The target is a Clp R domain-containing protein from Actinomycetes.

Target sequence: MFERFTDHARRAVVLAQDEGKLLNHDYIGTEHLLLGILREGEGVAARVLADLAVDLKEVRDRVETIIGRGAHEPSGHVPFTPRAKQVLQLSLEQSIQLGHREIGTEHLLLALIVEGQGVAAQVLNAMDVHTAAVRARVLELHTPAVDSAAARPVRGPSLIEQRIAALERRVTELEQRLAGGRDEG

Starting minibinder sequence: MPVNLSPEEKLKIVIDAYLRYQFYGPENSEQYFKDLKEEFKKSGMPDVWEAIKKFFKETGTYPEYLD

Predicted structure:
């Protein structure tokens, strides 16, 4: 799925990881994804949120009030929570439902609200940011025909990128089988 | 299509590898990175592999099997 991300969406998710470290959290949740989108600041989601008067400092303050800071700076791998992983997967579904070829920050934002139960959704609801308003602004700012043209990416993945994508697909298929067995297990 | 990658394509590969690592975790990524290292070695692009390692160092997350 990450190969379909826009550059803004990739940066937002990387910044979400950094926001978790800044809060001394040993996990990356939906609240960190929201902070990453706002900190990245230049994707469609940041524009939508700015139009809806959502401010990074206010969101960070609300997040800290709800979940606090951790005691110690984490070391090593800091995993996504199951809910954050679900949001990342839902962002692909949001792009498909809208007929968009790439997964942008707008699809991450929609996924946060559609998921509906994480800290990010709680903060956005408390600030009166709802699915209908976000979707309407996304559609106004997004031109599906232009975005589906070759306006953004290079004409296609290189041979190396194709090989990497194939490896990722194979590992994803194996992990889905393992997760399904483990979840029912 | 030529094997040479633009700087933007290289950065996309580096970030995608990092995000995949963070999504699946260290224990589910070792074989992927071993295969990826060999792929860039065979394709004459060790600079992309070194960029992946550098990015992991900058994020503070560096599994030993990248070496």
């Amino acid at each position: 799925m990450f190969e379909r991300f826009t550059d803004h969406a990739r940066r937002a998710v990387v910044l979400a990881q950094d926001e978790g470290k800044l809060l001394n959290h040993d996990y990356i949740g939906t609240e960190h994804l929201l902070l990453g989108i706002l900190r990245e600041g230049e994707g469609v989601a940041a524009r939508v949120l700015a139009d809806l008067a959502v401010d990074l400092k206010e969101v960070r303050d609300r997040v800290e009030t709800i979940i606090g800071r951790g005691a110690h700076e984490p070391s090593g791998h800091v995993p996504f929570t199951p809910r954050a992983k679900q949001v990342l997967q839902l962002s692909l579904e949001q792009s498909i439902q809208l007929g968009h070829r790439e997964i942008g920050t707008e699809h991450l934002l929609l996924a946060l609200i559609v998921e509906g139960q994480g800290v990010a959704a709680q903060v956005l609801n408390a600030m009166d940011v709802h699915t209908a308003a976000v979707r309407a602004r996304v559609l106004e700012l997004h031109t599906p025909a232009v975005d589906s043209a070759a306006a953004r990416p290079v004409r296609g993945p290189s041979l190396i990128e194709q090989r990497i994508a194939a490896l990722e697909r194979r590992v994803t298929e194996l992990e889905q089988r393992l997760a399904g067995g483990r979840d029912e297990g | 299509m030529p094997v040479n990658l633009s700087p933007e394509e290289k950065l996309k590969i580096v970030i995608d590898a990092y995000l995949r690592y963070q999504f699946y975790g260290p224990e589910n990524s070792e074989q992927y990175f071993k295969d990826l290292k060999e792929e860039f070695k065979k394709s004459g692009m060790p600079d992309v592999w070194e960029a992946i390692k550098k990015f992991f160092k900058e994020t503070g997350t560096y599994p030993e099997y990248l070496d």

All structures and binding outcomes here are computed predictions, and none was checked by experiment.

## Design 1: position 12

The binder was altered by K to R at position 12, and its predicted grip tightened. In the first helix, K12 had rested against the target's R10, a like charge. R12 stayed there but also formed a salt bridge with target D7, which probably offset the repulsion. This design became the parent.

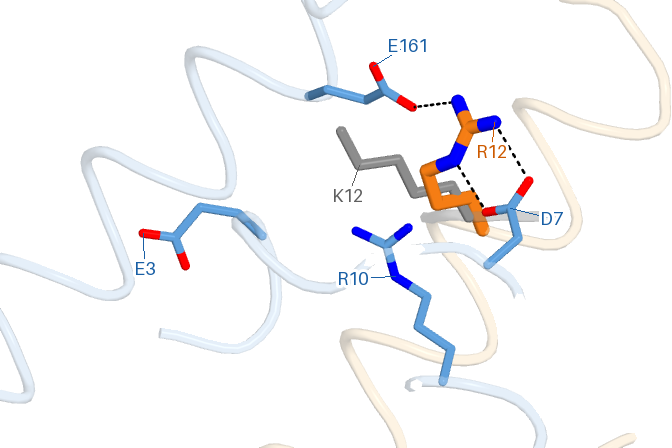
K to R at position 12 near target D7 and R10, with old side chains gray, new ones orange and target residues blue. In every panel, a dashed line is a polar contact in that particular model; the description keeps to bonds found in a majority of the models.

## Design 2: positions 12 and 16

Under R to Y at position 12 and D to M at position 16, predicted affinity went down. The two neutral side chains gave up the salt bridges to target D7 and R10. The binder moved, and its E39 also lost a bridge to target R163. Weaker charge pairing was a likely cause, and the parent stayed.

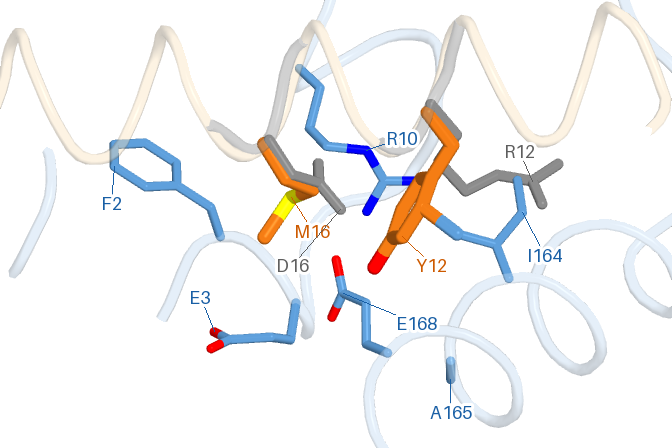
R to Y at position 12 and D to M at position 16 near target F2, E3 and R10, with the parent overlaid on the new pose.

## Design 3: positions 59 and 61

With T to Q at position 59 and T to N at position 61, predicted binding improved. Q59, in the third helix, kept a backbone hydrogen bond to target K21 and added a hydrogen bond to target Q17. In the following loop, N61 touched target H77 as well as G76. Either could have helped, and both were carried forward.

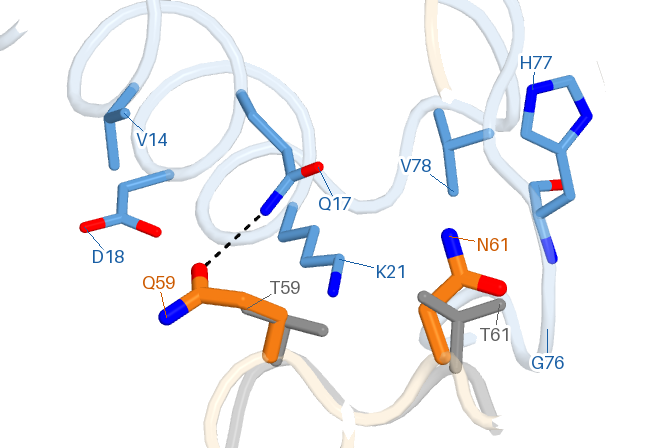
T to Q at position 59 and T to N at position 61 near target Q17, K21, G76 and H77.

## Design 4: positions 22 and 29

The predictions placed Q to M at position 22, with S to T at position 29, above the parent. In the first helix, M22 traded glutamine's hydrogen bonds for nonpolar contact with target V13 and Q17, while staying against F80. T29, in the second helix, had no lasting contact. Binder R20 gained a salt bridge to target E3, and binder Y24 a hydrogen bond to target E168, although Q59 lost its bond to target Q17. The source of the gain was not isolated, and this became the parent.

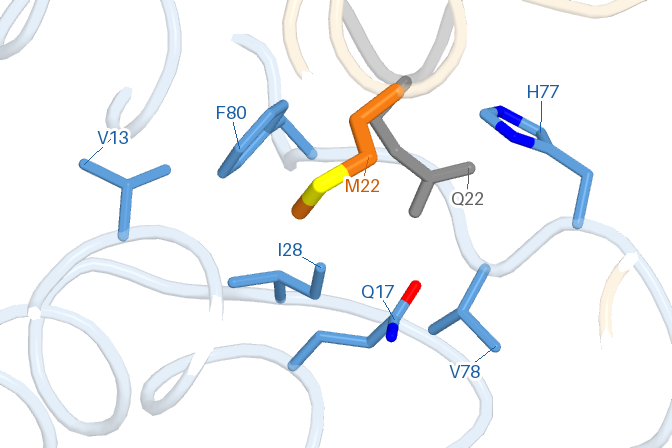
Q to M at position 22 near target V13, Q17 and F80.

## Design 5: positions 24 and 40

The variant with Y to F at position 24 and F to L at position 40 lost predicted strength against the parent. Lacking the hydroxyl, F24 could not hydrogen-bond to target E168 and T172, and it also left V171 and E175. In the second helix, the smaller L40 lost F40's contact with target I160. Either loss could have mattered, and neither substitution was kept.

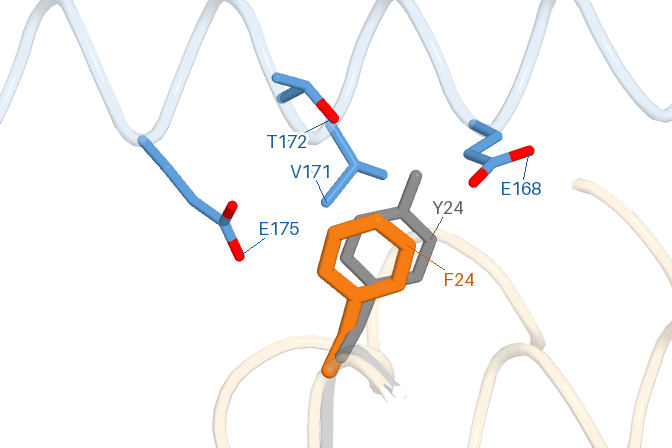
Y to F at position 24 near target E168, V171, T172 and E175.

## Design 6: position 32

The effect of Y to L at position 32 was a reduction in predicted binding. From the second helix, Y32 had spanned L167, E168 and V171 on a target helix, whereas L32 reached only L167. The broad ring apparently covered this surface better, and it was retained.

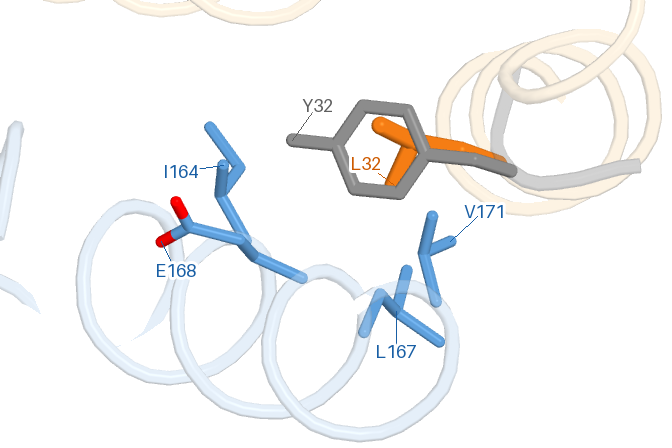
Y to L at position 32 near target L167, E168 and V171.

## Design 7: positions 20 and 22

After R to N at position 20 and M to Q at position 22, the predicted grip loosened greatly. R20 had bridged target E3 and E168, linking distant parts of the sequence. The shorter, neutral N20 hydrogen-bonded to target E175 and the backbone of target M1 instead. The binder shifted, and its Y24 left target E168. Q22 regained its bond to target Q17 and had been tolerated in earlier parents, so losing arginine seemed the likelier cause. The parent stayed.

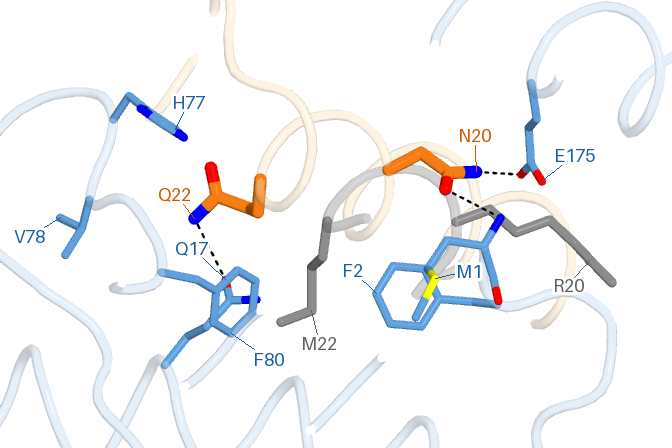
R to N at position 20 and M to Q at position 22 near target M1, Q17, F80 and E175.

## Design 8: positions 16 and 45

Under D to Q at position 16 and M to L at position 45, predicted affinity fell. Q16 lost the salt bridge to target R10, and binder R12 lost its bridge to target D7. In a loop, L45 only grazed target I160, which M45 had leaned against. Together with design 2, this suggested that position 16 needed its negative charge, though neither design changed it alone. Both substitutions were dropped.

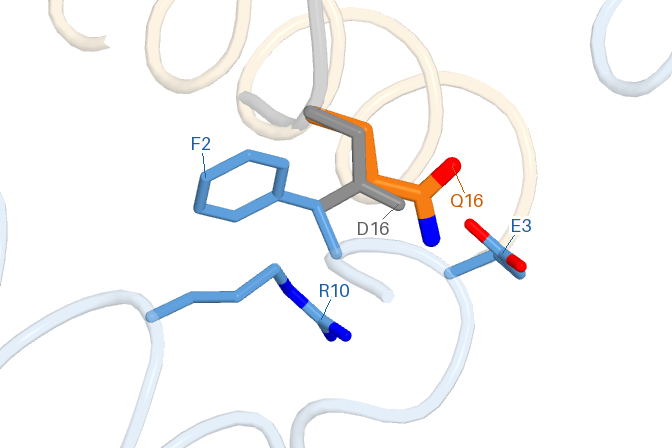
D to Q at position 16 near target F2, E3 and R10.

## Design 9: position 22

For M to S at position 22, predicted binding held about steady. Serine lost contact with target V13 but still touched F80, and it hydrogen-bonded to target Q17 while binder Y18 ceased to. A large nonpolar side chain therefore seemed optional here. The parent kept M22.

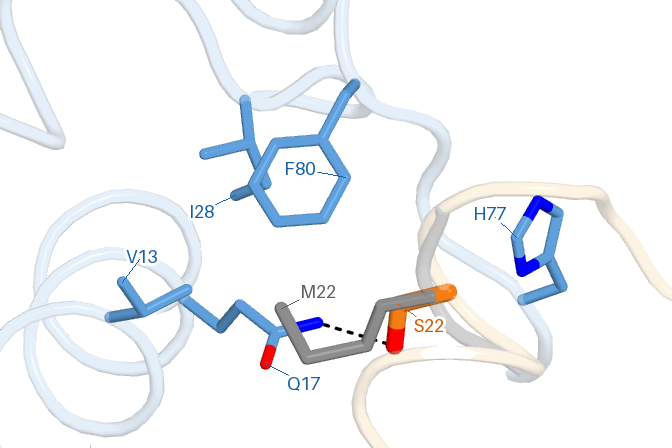
M to S at position 22 near target V13, Q17 and F80.

## Design 10: positions 18 and 61

The predictions put Y to H at position 18, with N to Y at position 61, below the parent. In the first helix, H18 kept the hydrogen bond to target Q17 but no longer lay against it. Y61 still touched target G76 but lacked N61's hydrogen bond to the backbone of target H77. Either loss might have been responsible, and the parent stayed.

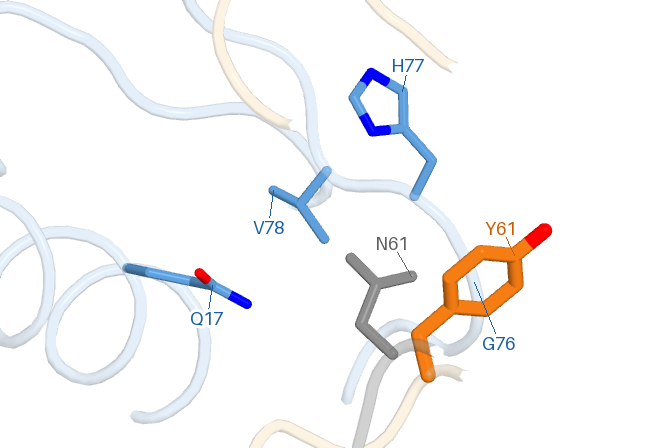
N to Y at position 61 near target G76 and H77.

## Design 11: positions 19 and 23

The variant with L to I at position 19 and F to Y at position 23 roughly kept the parent's predicted strength. I19 stayed against target F2, R10 and V13, exchanging F5 for V14. Y23 occupied the same site as F23, among target M1, F2, F80, K85 and L88, and now hydrogen-bonded to Q89. Preserving size and character probably preserved the fit of these first-helix residues. Neither was adopted.

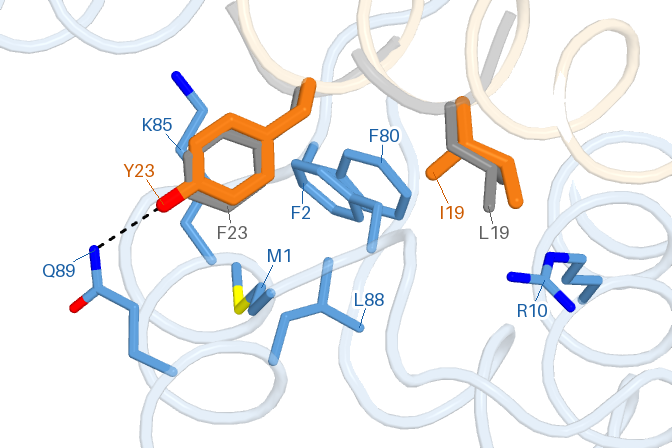
L to I at position 19 and F to Y at position 23 near target F2, R10, F80, L88 and Q89.

## Design 12: position 23

The effect of F to N at position 23 was a large reduction in predicted binding. N23 kept the backbone hydrogen bond to target K85 and contact with F2, but lost target M1, F80, L88 and Q89. Since tyrosine had been tolerated, this largely hydrophobic site appeared to need a bulky ring to fill it. F23 was retained.

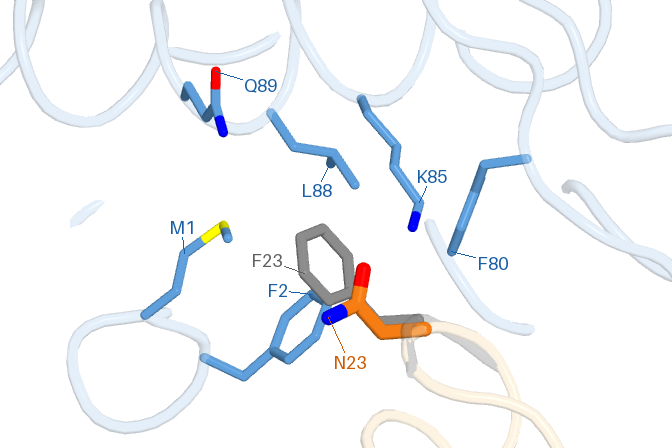
F to N at position 23 near target M1, F2, F80, K85 and L88.

## Design 13: positions 12 and 61

With R to Q at position 12 and N to D at position 61, the predicted grip became far looser. The binder took a different pose, in which Q12 only brushed target R11 and V14, and D61 formed a salt bridge with target K85. Losing the bridge to target D7 was unlikely to explain everything, since K12 had also lacked it. Both substitutions made the binder more negative, and neither was kept.

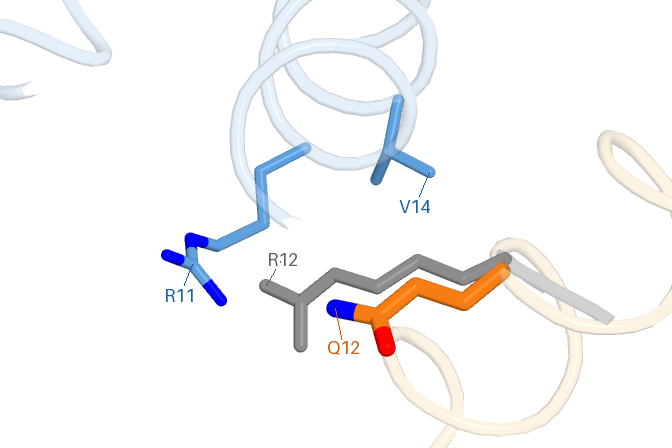
R to Q at position 12 near target R11 and V14, with the parent overlaid on the new pose.

## Design 14: positions 36 and 39

Under L to Y at position 36 and E to L at position 39, predicted affinity dropped sharply. L36 had sat against target I164 and L167, but the bulkier Y36 met V171. L39 lost the salt bridge to target R163 and touched R170. Binder R20 and Y24 also lost contact with target E168, suggesting that the altered second helix disturbed its neighbours. The parent stayed.

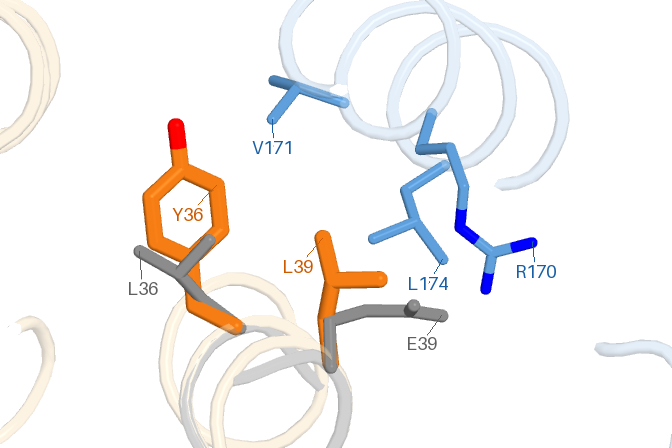
L to Y at position 36 and E to L at position 39 near target R170 and V171, with the parent overlaid on the new pose.

## Design 15: positions 9 and 39

With E to K at position 9 and E to A at position 39, predicted binding deteriorated. In the first helix, E9 had made no lasting contact, whereas K9 paired with target E168. The binder shifted, and its R20 and Y24 lost their bonds to that glutamate. A39 could not bridge to target R163. The new charge pair apparently failed to repay these losses, and neither substitution was kept.

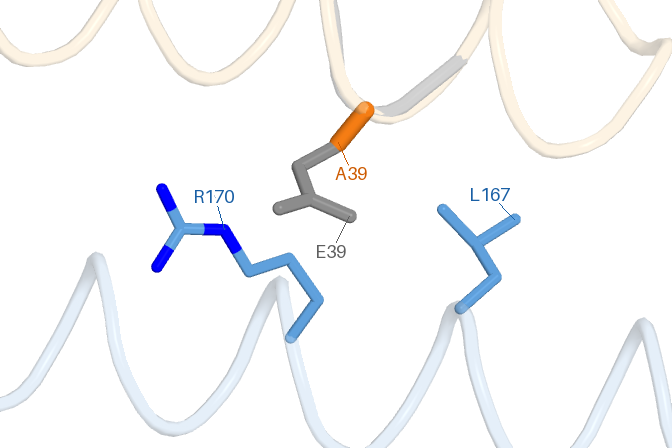
E to A at position 39 near target L167 and R170, with the parent overlaid on the new pose.

## The final design

Design 4 was the best overall, with a confidently modelled interface and far better predicted binding than the start. It carried R12, M22, T29, Q59 and N61.

Final sequence: MPVNLSPEEKLRIVIDAYLRYMFYGPENTEQYFKDLKEEFKKSGMPDVWEAIKKFFKEQGNYPEYLD

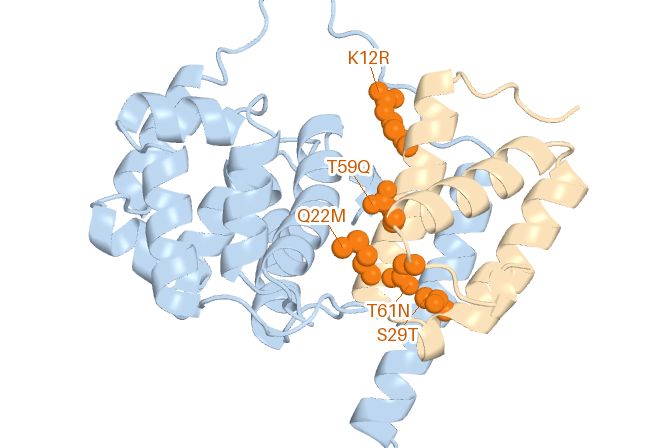
The final complex, with the target pale blue, the binder pale orange and side chains differing from the start as orange spheres.

## What the predictions favored

Single substitutions gave the clearest lessons. The predictions favored an aromatic ring at binder position 23, among target F2, F80 and L88, tyrosine over leucine at 32, and arginine over lysine at 12, beside target D7. Position 22 accepted methionine or serine.

Paired substitutions suggested, less certainly, keeping the binder's charges matched to the target's: D16 with R10, R20 with E3 and E168, and E39 with R163. They also favored binder Y24 for its hydrogen bonds, L36 and F40 against the target's hydrophobic I160, I164 and L167, an aliphatic side chain at 19, and the polar pair Q59 and N61.

The changes to avoid were shrinking the rings at 23 and 32, neutralizing those salt bridges, and adding new charge pairs at the expense of the existing pose.